Scientist: The site on this bacterial DUF2190 domain-containing protein mixes charged side chains and polar loops with scattered hydrophobic ones. How does a small helical binder satisfy such a patchwork?

The target sequence is: MKNFVQEGCYVEVTLPYARLSGEGVLVGTSLFGVCVVDGASGASINIHTEGVYDLTAATGAGTDAVVGAKAYWDNTNKRITPVATSNTYVGVFLAAKATADALARVRLNEMVV

The starting minibinder, 69 residues long, is: SRELFLRLYRQYLEEDPGMPPSQAAELVIQQLALFEARGLPPDASLAERNAAYREAEARFREEARRTLQ

Colleague: We can take it one change at a time, comparing each variant with the running best. All the structures and outcomes here come from computation, and none from measurement.

Scientist: What does N50Y do, in the binder's third helix?

Colleague: It brings a large predicted loss. N50 rests against target D101 and L103 and hydrogen-bonds to the backbone of A102 and L103. With tyrosine, the binder has no reliable placement. A bulky ring probably cannot reproduce the small amide's close fit to the backbone.

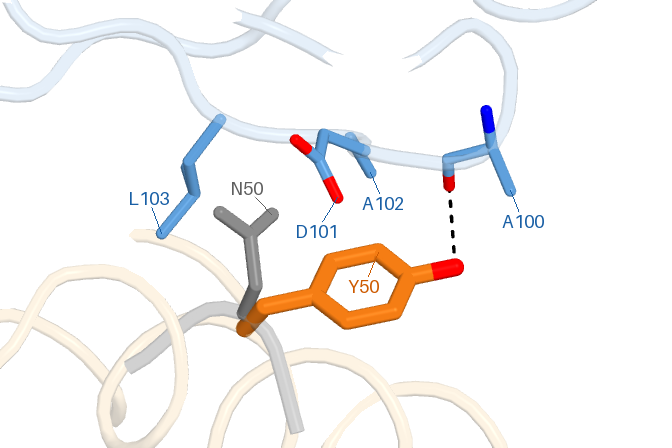
N50Y is shown by target A100, D101, A102 and L103, with the old side chain gray, the new one orange and target residues blue. Throughout, dashed lines are the polar contacts of just the one model drawn; the text counts only contacts that most of the models share.

Scientist: And L8I, in the first helix?

Colleague: The calculation disfavors it. Neither side chain keeps a consistent contact with the target, so the contacts offer no explanation.

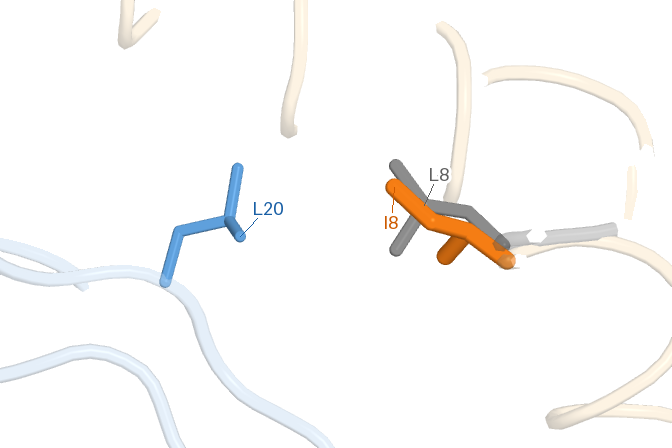
L8I is shown with target L20.

Scientist: What about Q30E, in the second helix?

Colleague: That is predicted to be very damaging. Q30 lies against target T56 and hydrogen-bonds to R79 and the N77 backbone, while the glutamate variant yields no dependable complex. A negative charge might seem to suit R79, but glutamate cannot donate a hydrogen bond, which the backbone contact may require.

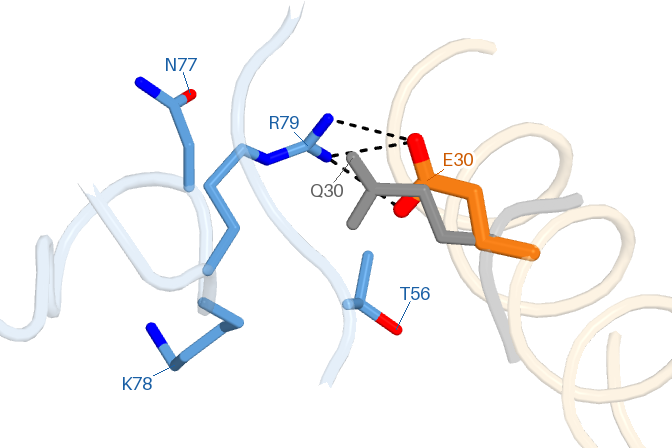
Q30E is shown with target T56, N77, K78 and R79.

Scientist: How does F35R fare, further along that helix?

Colleague: It is favored by the calculation and becomes the running best. F35 has no lasting contact with the target, whereas arginine forms a salt bridge with target D38. A long, positive side chain seems to reach a partner that the ring cannot use.

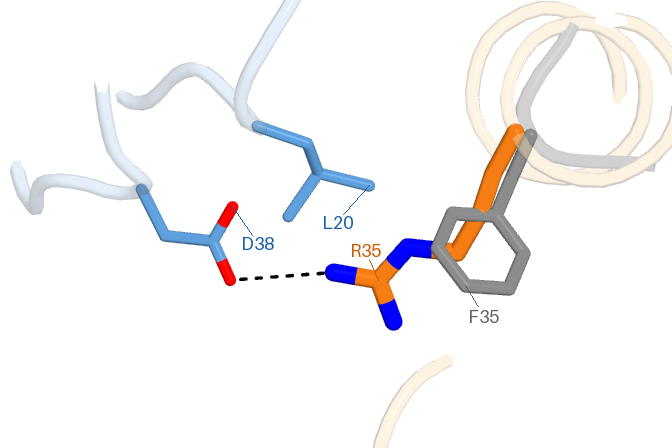
F35R is shown with target L20 and D38.

Scientist: What happens with L46A, in the third helix?

Colleague: The predicted loss is large. L46 leans on target R105, and alanine gives up that contact. Arginine has a hydrocarbon stretch below its charged tip, which leucine can plausibly cover and a lone methyl group cannot.

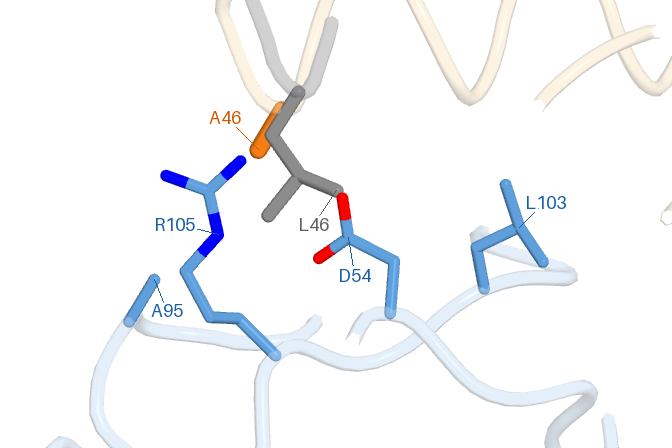
L46A is shown with target D54, A95, L103 and R105.

Scientist: And R38K, in the binder's second helix?

Colleague: It is disfavored by the calculation. Both residues hydrogen-bond to the backbone of target S21 and sit against G22, so the contacts do not account for the difference. Arginine's broad, flat tip may fit there better than lysine's amine.

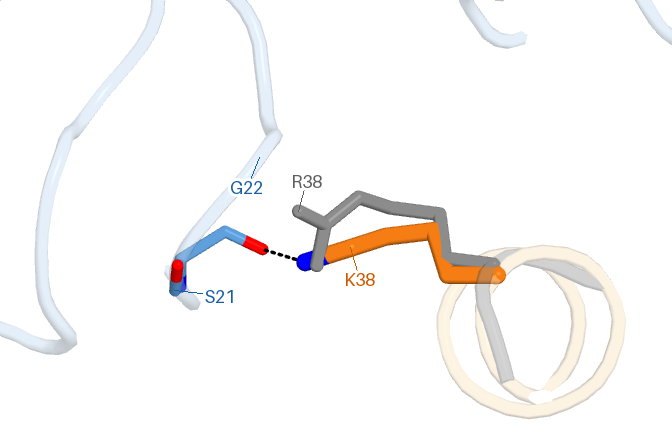
R38K is shown with target S21 and G22.

Scientist: What does L34V do, a turn earlier?

Colleague: It gives a predicted loss. Leucine lies against target E23, while valine meets T56 and L103 instead. Elsewhere, binder E15 gains contacts with target Y17 and A18, binder Q23 trades its hydrogen bond to the T76 backbone for one to N77, and binder L27 leaves K78. The shorter side chain may let the binder settle differently.

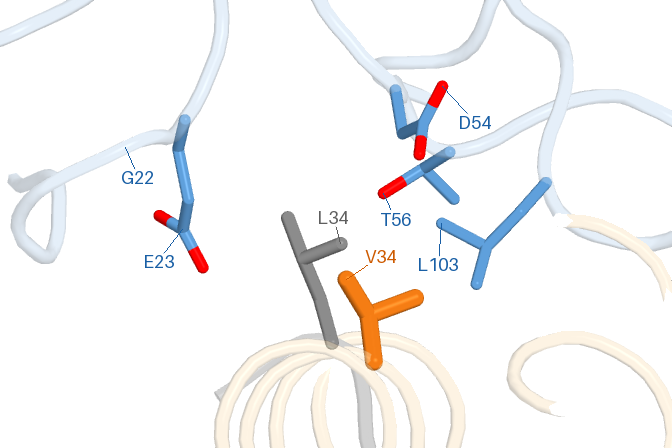
L34V is shown with target G22, E23, D54, T56 and L103.

Scientist: How about L32Y, on the same helix?

Colleague: That is predicted to be damaging. L32 only grazes target L20, and tyrosine packs against it. Binder Q11 also gains a hydrogen bond to the target's S41 backbone, and binder Y12 reaches K78. These added contacts leave the loss unexplained.

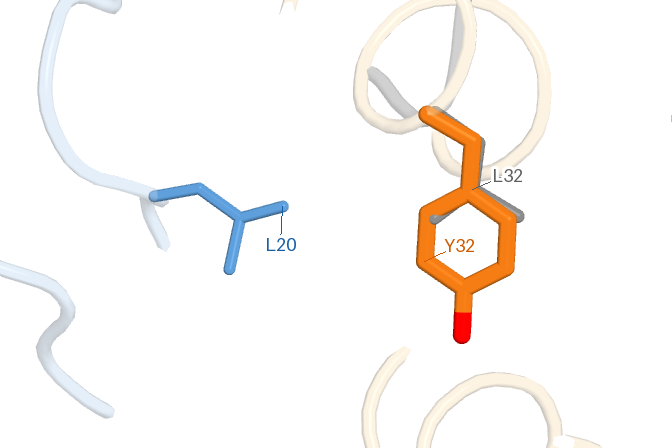
L32Y is shown with target L20.

Scientist: And L27M?

Colleague: The calculation strongly disfavors it. L27, in the second helix, nestles against target N77 and K78, but methionine merely brushes T76 and K78. Binder Q30 also loses its hydrogen bonds to N77 and R79. Leucine's branched shape may hold this loop where Q30 can engage it.

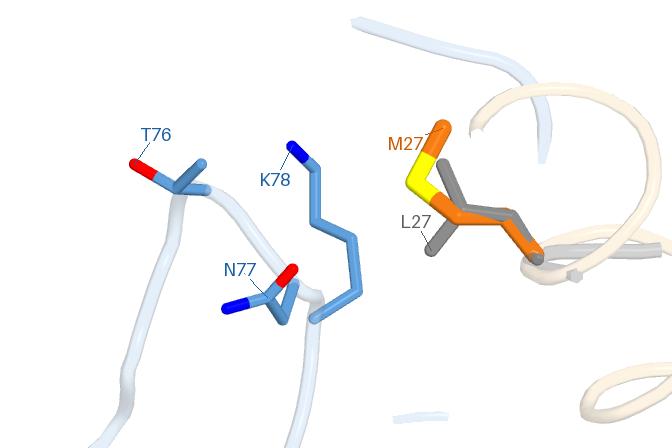
L27M is shown with target T76, N77 and K78.

Scientist: What comes of Q23H, a turn before that?

Colleague: It is a predicted gain, and joins F35R in the running best. Histidine preserves glutamine's hydrogen bond to the backbone of target T76 and adds packing against T76 and N77. The ring apparently supplies a flat surface without sacrificing the polar contact.

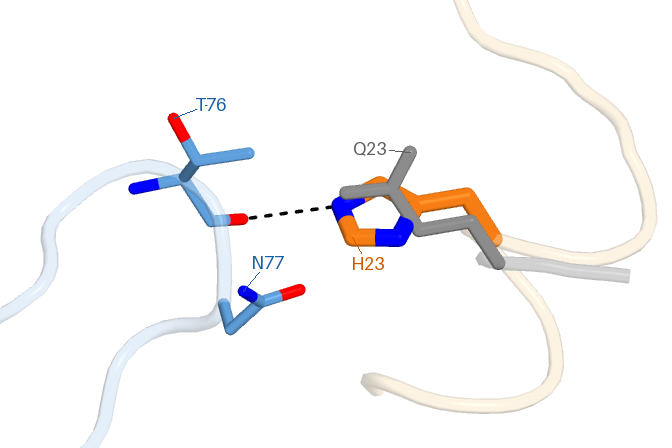
Q23H is shown with target T76 and N77.

Scientist: What about R38L in the binder?

Colleague: It is predicted to be severely damaging. Arginine contacts target S21 and G22, but with leucine the binder's position becomes uncertain. Leucine's side chain cannot hydrogen-bond to the S21 backbone. Since lysine keeps that bond and costs less, both a donor and arginine's particular shape seem to matter.

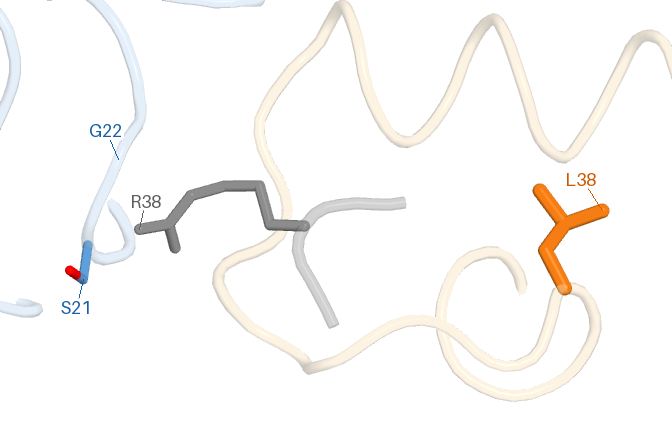
R38L is shown with target S21 and G22, with the variant laid onto the earlier design's pose.

Scientist: And L34R?

Colleague: It is predicted to be tolerated, with about no difference, so the running best keeps leucine. Arginine still lies against target E23, adds packing on G22, and hydrogen-bonds to the G22 and D54 backbones. Binder R38, however, loses its packing on G22 while gaining a bond to S21. Set beside valine, this suggests that reaching E23 matters more than being hydrophobic.

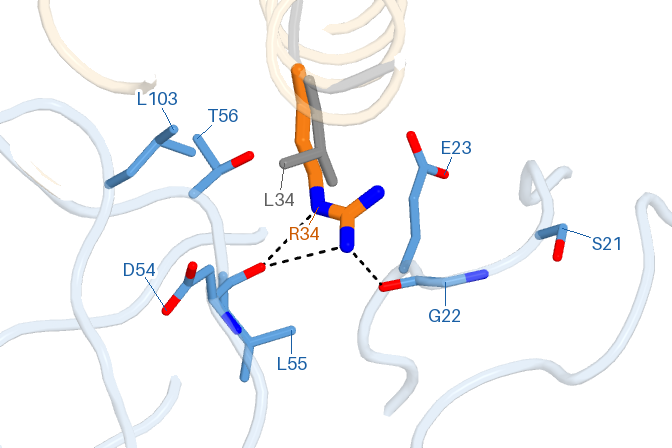
L34R is shown with target S21, G22, E23, D54, L55, T56 and L103.

Scientist: How does Q11M fare, in the first helix?

Colleague: A loss is predicted. Q11 touches target A18 and A40, whereas methionine keeps only A40, and binder E15 loses its hydrogen bond to S41. The amide may suit these polar loop edges better than a greasy chain does.

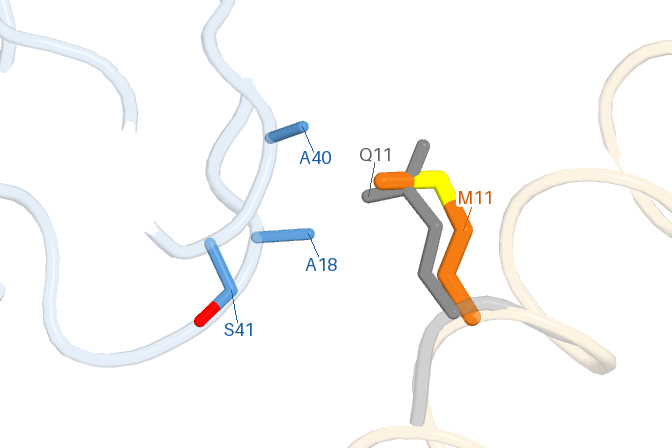
Q11M is shown with target A18, A40 and S41.

Scientist: What does Q31Y do, in the second helix?

Colleague: It is heavily disfavored by the calculation. Q31 both touches and hydrogen-bonds to target E23. Tyrosine packs on E23 and L20 but drops that bond. Binder E15 also loses its bond to target S41, although binder R54 gains a salt bridge with D101. The additions apparently cannot make up for the lost hydrogen bonds.

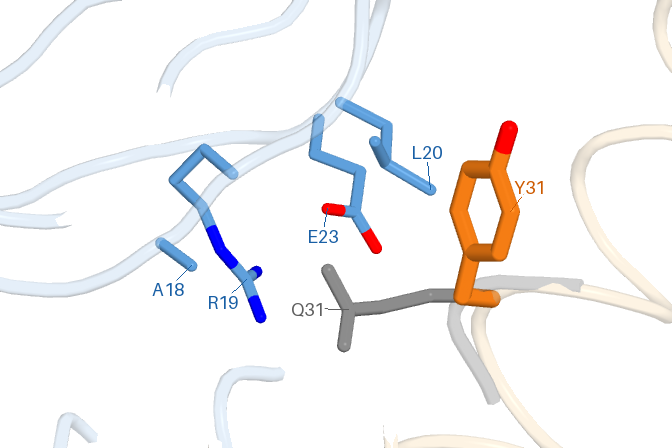
Q31Y is shown with target A18, R19, L20 and E23.

Scientist: And L32F, next door?

Colleague: It is predicted to be advantageous and enters the running best. Leucine has no stable target contact in this background, while phenylalanine packs on target L20. Binder Q11 gains a hydrogen bond to the S41 backbone, and binder R54 a salt bridge with D101. Tyrosine also reaches L20 yet fares poorly, so its hydroxyl may be the liability, though that variant also lacks Q23H.

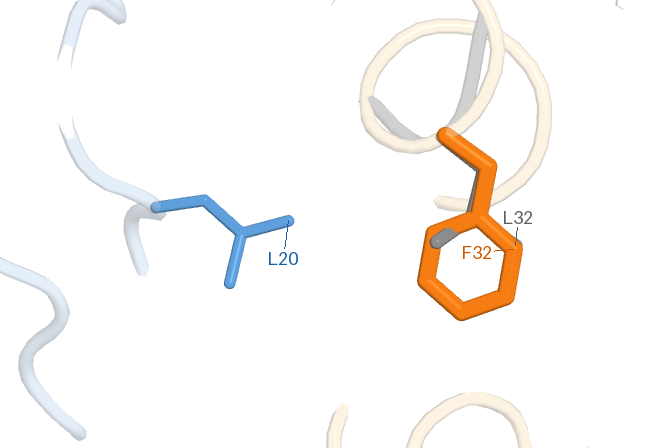
L32F is shown with target L20.

Scientist: What happens with R35Y?

Colleague: The result is a predicted loss. By now R35 only skims target L20, without a steady bridge to D38, and tyrosine makes no consistent contact. Binder R38 loses its packing on G22, and binder R54 its links to A100 and D101. Arginine's advantage over both aromatic residues may therefore be partly indirect.

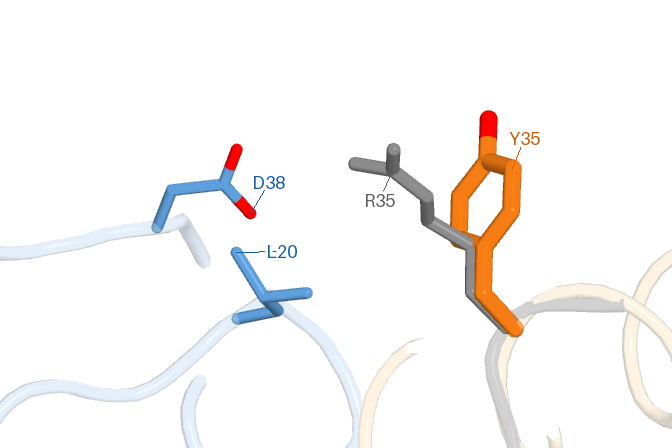
R35Y is shown with target L20 and D38.

Scientist: Which design comes out best overall?

Colleague: The one carrying F35R, Q23H and L32F. It shows a large predicted gain over the start, and its interface is modelled with confidence.

Its sequence is: SRELFLRLYRQYLEEDPGMPPSHAAELVIQQFALREARGLPPDASLAERNAAYREAEARFREEARRTLQ

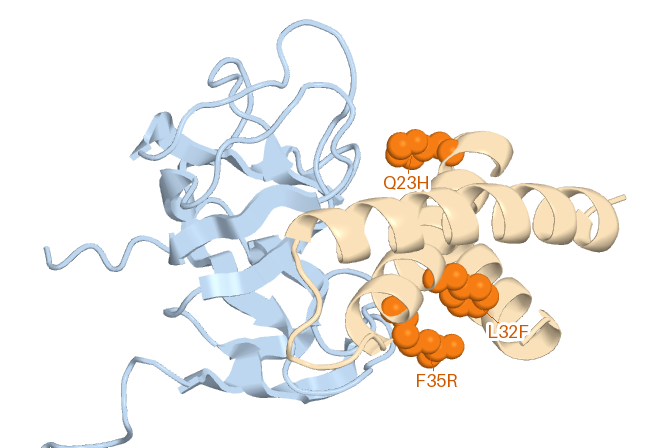
The final complex is shown with the target pale blue, the binder pale orange and the side chains that differ from the start as orange spheres.

Scientist: So what does this target want from a binder?

Colleague: The predictions favor well-placed hydrogen bonds, many to the target's backbone, supported by close packing. Binder Q30, Q31 and N50 supply neutral amides to target N77 and R79, to E23, and to A102 and L103, respectively. Binder R38 serves S21 and G22, and the binder's leucines at 27 and 46 cover the N77–K78 loop and R105.

Around that core, the calculation prefers histidine at binder position 23, phenylalanine at 32, arginine at 35, glutamine at 11 and leucine at 8. Position 34 accepts leucine or arginine, both of which reach target E23.

The predictions argue against tyrosine at binder positions 31, 32, 35 and 50, a negative charge at 30, and shorter side chains at 34 and 46. Even mild-looking changes such as L27M and R38K are disfavored, and extra contacts alone do not ensure a predicted gain.